The target was a CBS domain protein from Paracoccaceae, possibly one domain of a longer chain: MRVEDIIAAKPHQEIYSVKKSSSIDAAVSELSNRKVGALIVSDDGKTLDGILSERDIIREMGKRGTACLGDNVGDLMTGTVSCCAKSDTADKVLETMTEGRFRHMPILDGGKIIGLISIGDVVKARLDDMARENSAMVDMIRGL

The starting design was a 64-residue minibinder: QEIDFDAFLDGDDEEDVERIAKGMSPDDARIFRLIIKELKEFDGEDLEEVKAEIRELLRRFARR

The site was mostly helical, with the target's nonpolar Ile119, Val123, Leu127 and Met130 bordered by charged residues such as Glu95, Arg103, Lys124, Arg126 and Asp128. The binder met it mainly through its third and fourth helices. All structures and outcomes here were computed rather than measured, with each effect resting on a model's assessment of the interface.

Trial 1 changed binder Asp28 to Glu and Phe61 to Thr. Asp28 had formed a salt bridge with target Arg126, while Phe61 lay against target Ala131, Arg132 and Ile141. Compared with the starting design, the variant was predicted to bind more weakly, and it was dropped. The model could not place it reliably. Losing the aromatic ring may have mattered, but neither replacement was isolated.

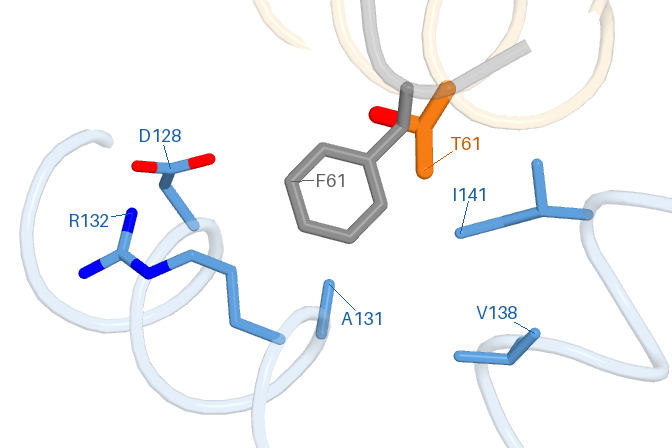
Phe61 to Thr near target Ala131, Arg132 and Ile141, with the old side chain gray, the new one orange and target residues blue. Each close-up shows one of several predicted models, with close polar atoms joined by dashes; the discussion ignores those that don't recur across predictions.

Trial 2 changed Ile31 to Tyr and Asp46 to Tyr. Ile31 had rested on target Asp91 and Met130, and Asp46 had grazed target His104. Per the model, the pair probably impaired recognition, so the starting design stayed. No dependable bound arrangement emerged to show whether either bulky ring was responsible.

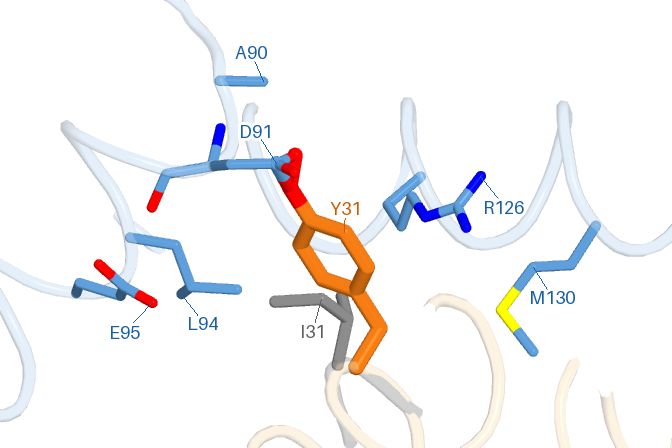
Ile31 to Tyr near target Asp91, Leu94 and Met130.

Trial 3 changed Phe8 to Val and Ile31 to Leu. Only Ile31 had steadily touched the target, at Asp91 and Met130. Predicted affinity decreased, and the variant was set aside. Its placement was again uncertain, leaving no contacts to explain the result.

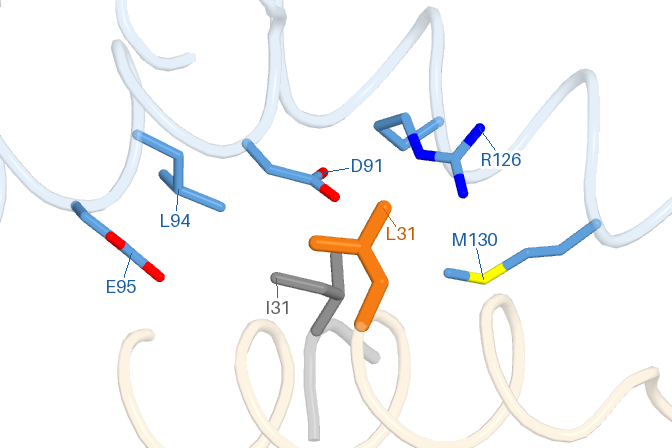
Ile31 to Leu near target Asp91, Glu95 and Met130.

Trial 4 changed Phe5 to Pro and Arg63 to Ala, both at positions without lasting target contact. With these replacements the modelled interaction was reinforced, and the variant became the running best. Ala63 only brushed target Arg142 and Pro5 touched nothing on the target consistently, so the contacts explained little. Removing a positive charge near that arginine may have helped.

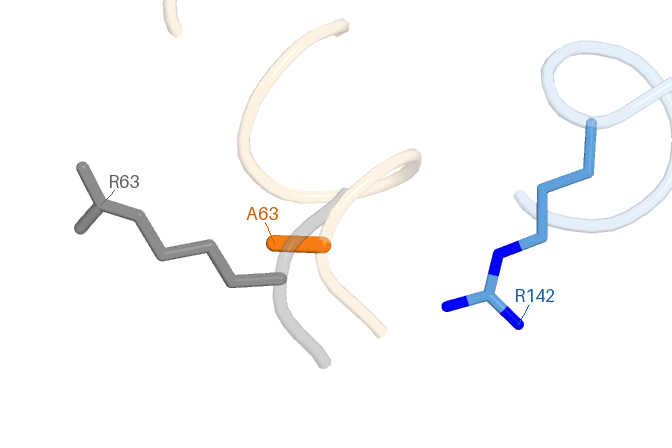
Arg63 to Ala near target Arg142, with the old binder laid onto the new pose.

Trial 5 changed Glu53 to Ala, Ile54 to Leu and Arg60 to Val, all in the fourth helix. Glu53 had paired with target Lys124 but sat near the like-charged Asp128. Ile54 had touched target Leu127, and Arg60 had just reached target Ala131. Once these replacements were made, the predicted interaction was greatly strengthened, and all three were carried forward.

The binder shifted, with Ala53 and Leu54 against target Leu127 and Val60 against target Asn134 and Ser135. Binder Leu39 and Phe42 also gained contact with target Val123 and Gly120, respectively. Trading long, charged side chains for compact nonpolar ones plausibly let the helix settle closer, although no single replacement could be credited.

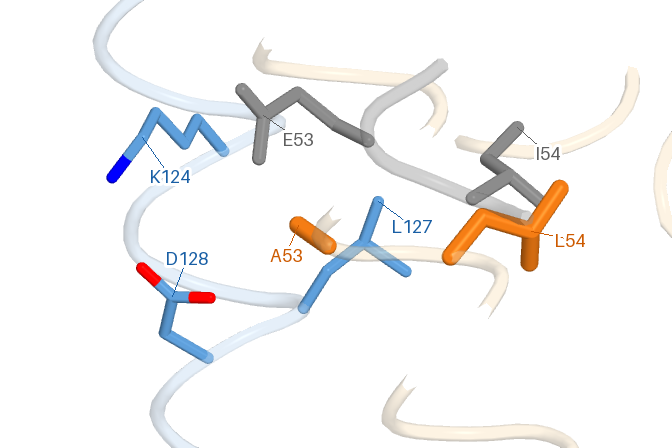
Glu53 to Ala and Ile54 to Leu near target Lys124, Leu127 and Asp128.

Trial 6 changed Glu56 to Val and Val60 to Tyr. Glu56 had skimmed target Ala131, while Val60 sat on target Asn134 and Ser135. For predicted binding the pair was harmful, and it was not kept. Tyr60 added contact with target Ala131, but binder Ala63 lost its backbone hydrogen bond to target Arg142, and binder Arg64 left target Val138. The larger ring may have pushed the helix end away.

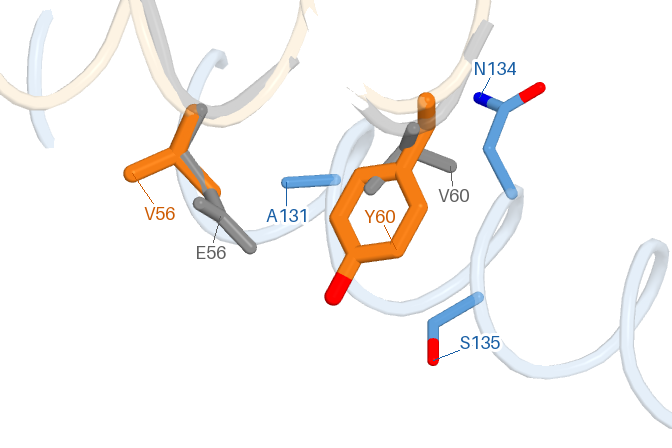
Val60 to Tyr and Glu56 to Val near target Ala131, Asn134 and Ser135.

Trial 7 changed Asp46 to Glu, Glu56 to Asn and Arg64 to Gln. Asp46 had been near the negative target Asp121, Glu56 had grazed target Ala131, and Arg64 had hydrogen-bonded to target Asn134 while touching Val138. The variant was predicted to bind more tightly than the running best and took its place.

Glu46 formed a salt bridge with target Arg103 and a hydrogen bond to the backbone of target Gly120. The backbone of binder Glu41 also bonded to target Arg55 and Arg103, whereas Asn56 and Gln64 found no new partners. Glutamate's extra reach probably turned a repulsive position into an attractive one, though its contribution was not tested alone.

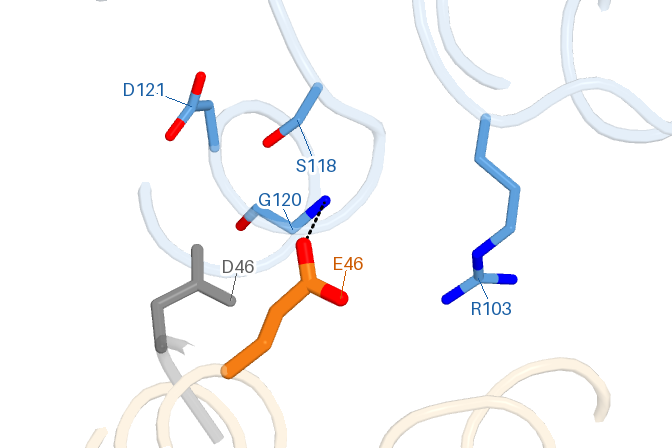
Asp46 to Glu near target Arg103, Gly120 and Asp121.

Trial 8 changed Glu14 to Pro, Leu34 to Ile and Asp43 to Glu. Only Leu34 had steadily touched the target, at Leu94, Glu95 and Thr98. Per the model, recognition probably remained intact, and the running best stood. Ile34 reached only target Leu94, while binder Glu41 gained a salt bridge with target Arg55, with no evident net effect.

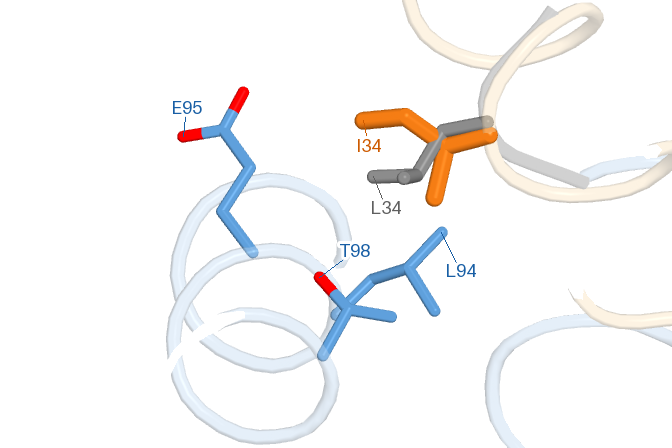
Leu34 to Ile near target Leu94, Glu95 and Thr98.

Trial 9 combined Asp28 to Gln with Leu34 to Ile. Leu34 had the same partners as before, and Asp28 had bridged to target Arg126, touching Met130 and lying near the like-charged Glu133. Computed affinity was maintained, and neither replacement was adopted. Ile34 again kept only target Leu94. Gln28 lost the salt bridge but hydrogen-bonded to target Glu133, possibly an even trade.

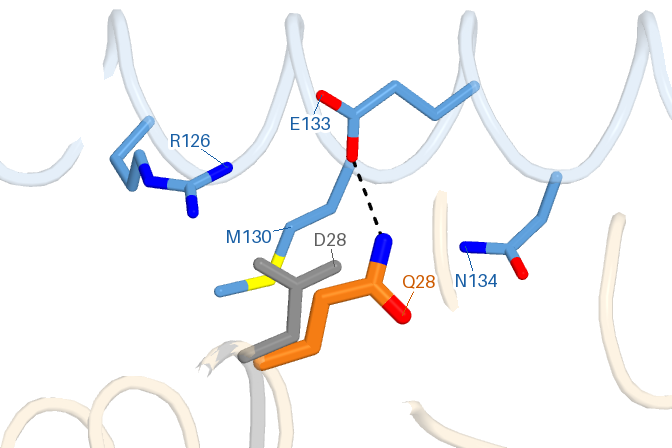
Asp28 to Gln near target Arg126, Met130 and Glu133.

Trial 10 changed Asp13 to Thr, away from the interface, and Asp28 to Gln, at the salt bridge with target Arg126. The modelled interaction was undisturbed, leaving the running best in place. Gln28 again met target Met130 and Glu133, supporting the idea that a neutral polar residue could serve here.

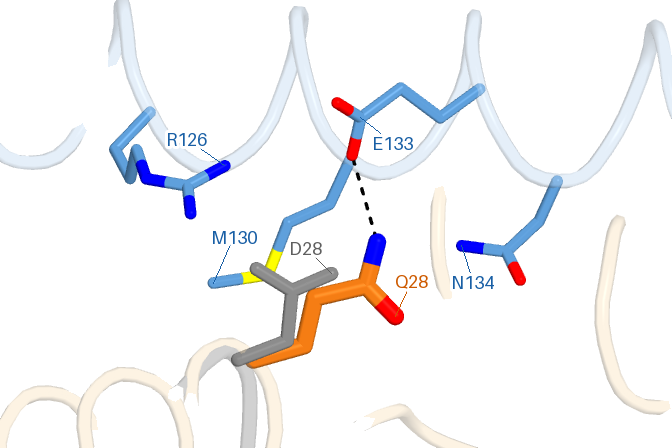
Asp28 to Gln beside target Arg126, Met130, Glu133 and Asn134.

Trial 11 changed Phe42 to Tyr and Leu57 to Asn. Phe42 had covered target Ile119, Gly120 and Val123, and Leu57 had covered target Met130 and Ala131. Once both were replaced, the predicted interaction was severely undermined, and the variant was discarded. The binder shifted, Tyr42 lay against target Arg103 instead, and Asn57 had no stable partner. Both replacements added polarity at nonpolar patches, so either could have caused the loss.

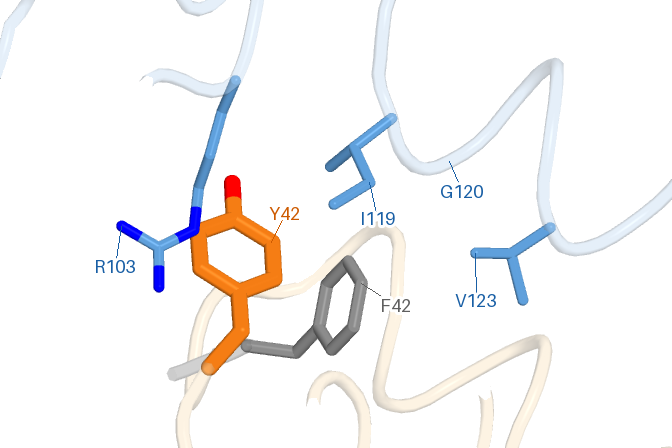
Phe42 to Tyr near target Arg103, Ile119, Gly120 and Val123.

Trial 12 changed Ile35 to Phe and Phe61 to Gln. Ile35 had nestled against target Val123 and Leu127, and Phe61 against target Asn134. For predicted binding the pair was very harmful, and it was dropped. Phe35 additionally reached target Leu94 and Arg126, but binder Leu34 and Glu38 lost their packing against target Thr98, and Gln61 scarcely met target Asn134. The new ring may have acted as a wedge, or the old ring at 61 may have been needed.

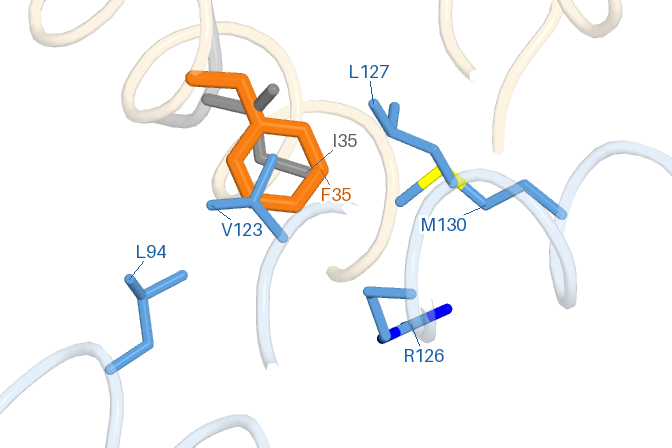
Ile35 to Phe near target Leu94, Val123, Arg126 and Leu127.

Trial 13 changed Asp28 to Leu, Glu41 to Arg and Ala63 to Thr. Asp28 had paired with target Arg126. Through backbone hydrogen bonds, Glu41 had held target Arg55 and Arg103, and Ala63 target Arg142. The variant was expected to bind more weakly than the running best, which stayed. All those polar links disappeared, although Leu28 still touched target Met130. Repulsion between Arg41 and the target's arginines was one plausible cause.

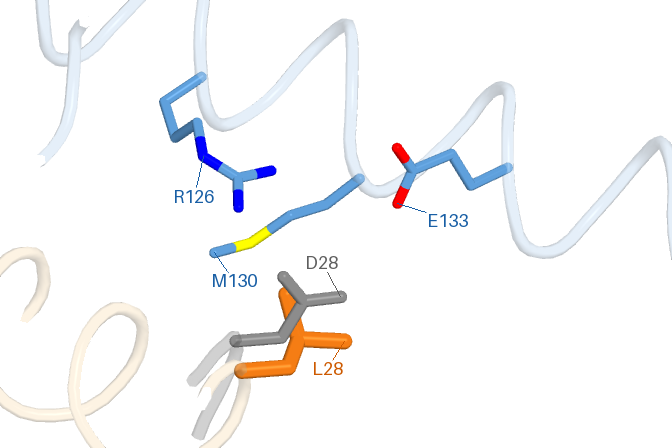
Asp28 to Leu near target Arg126, Met130 and Glu133.

Trial 14 changed Glu2 to Asn, Asp13 to Thr and Leu34 to Ile. The first two had no regular target partners, while Leu34 spanned target Leu94, Glu95 and Thr98. Per the model, recognition was probably unchanged, and nothing was carried forward. Ile34 once more touched only target Leu94, suggesting that the other two contacts were dispensable.

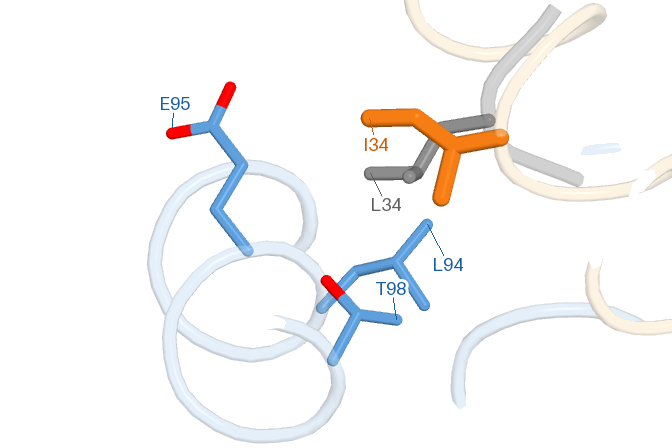
Leu34 to Ile beside target Leu94, Glu95 and Thr98.

Trial 15 changed Val60 to Thr and Ala63 to Gly. Val60 had rested on target Asn134 and Ser135, and Ala63 had bonded to target Arg142. Predicted affinity held about level, so the running best remained. Thr60, similar in size to valine, hydrogen-bonded to target Asn134, perhaps offsetting the bond lost at Gly63.

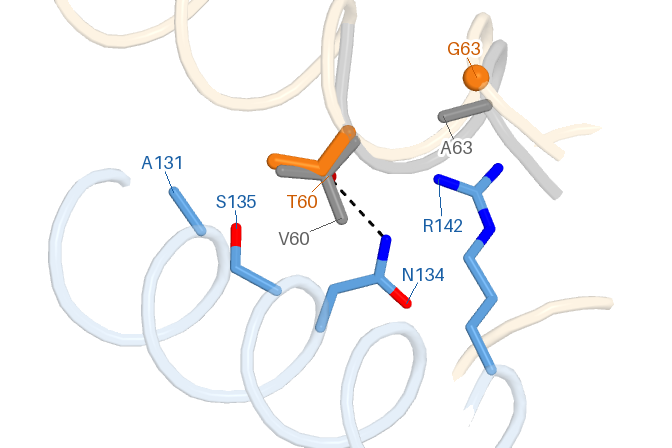
Val60 to Thr and Ala63 to Gly near target Asn134, Ser135 and Arg142.

Trial 16 changed Glu38 to Asp, Leu57 to Asn and Gln64 to Thr. Glu38 had lain against target Thr98 and Ile119, Leu57 against target Met130 and Ala131, and Gln64 against target Val138. With these replacements the computed interaction was badly undermined, and none was kept.

The binder shifted. Asp38 kept its partners, Thr64 lost contact, and Asn57 left target Met130 while hydrogen-bonding to target Asp128. Both variants carrying Asn57 thus suffered large predicted losses, which suggested a need for a nonpolar residue there without proving it.

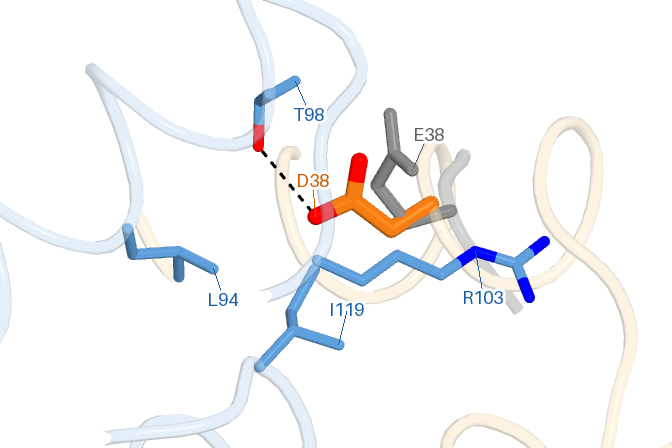
Glu38 to Asp near target Thr98, Arg103 and Ile119.

The best design overall came from trial 7 and was predicted to bind far better than the start: QEIDPDAFLDGDDEEDVERIAKGMSPDDARIFRLIIKELKEFDGEELEEVKAALRNLLRVFAAQ

It carried Phe5 to Pro, Asp46 to Glu, Glu53 to Ala, Ile54 to Leu, Glu56 to Asn, Arg60 to Val, Arg63 to Ala and Arg64 to Gln, and its interface was modelled with confidence.

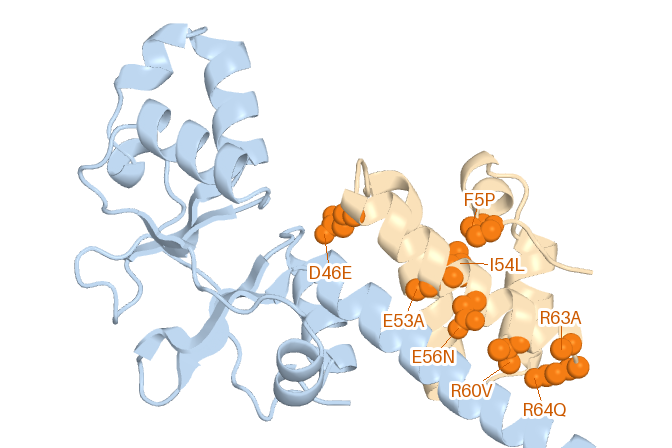
The whole final complex, with the target pale blue, the binder pale orange and side chains that differ from the start as orange spheres.

Taken together, the predictions favored a nonpolar core, with binder Ile35, Phe42, Ala53, Leu54 and Leu57 covering the target helix from Ile119 to Ala131. At one edge they favored Glu46 reaching target Arg103, with binder Glu41 bonding nearby. At the other they favored a compact Val or Thr at binder position 60, facing target Asn134. The binder tolerated Asp or Gln at 28 and Leu or Ile at 34.

Because replacements always came in groups, the cautions were less certain for any one position. The predictions favored keeping binder Ile31 and Phe61, and avoiding added polarity at 42 and 57, aromatic bulk at 35 and 60, and positive charge at 41.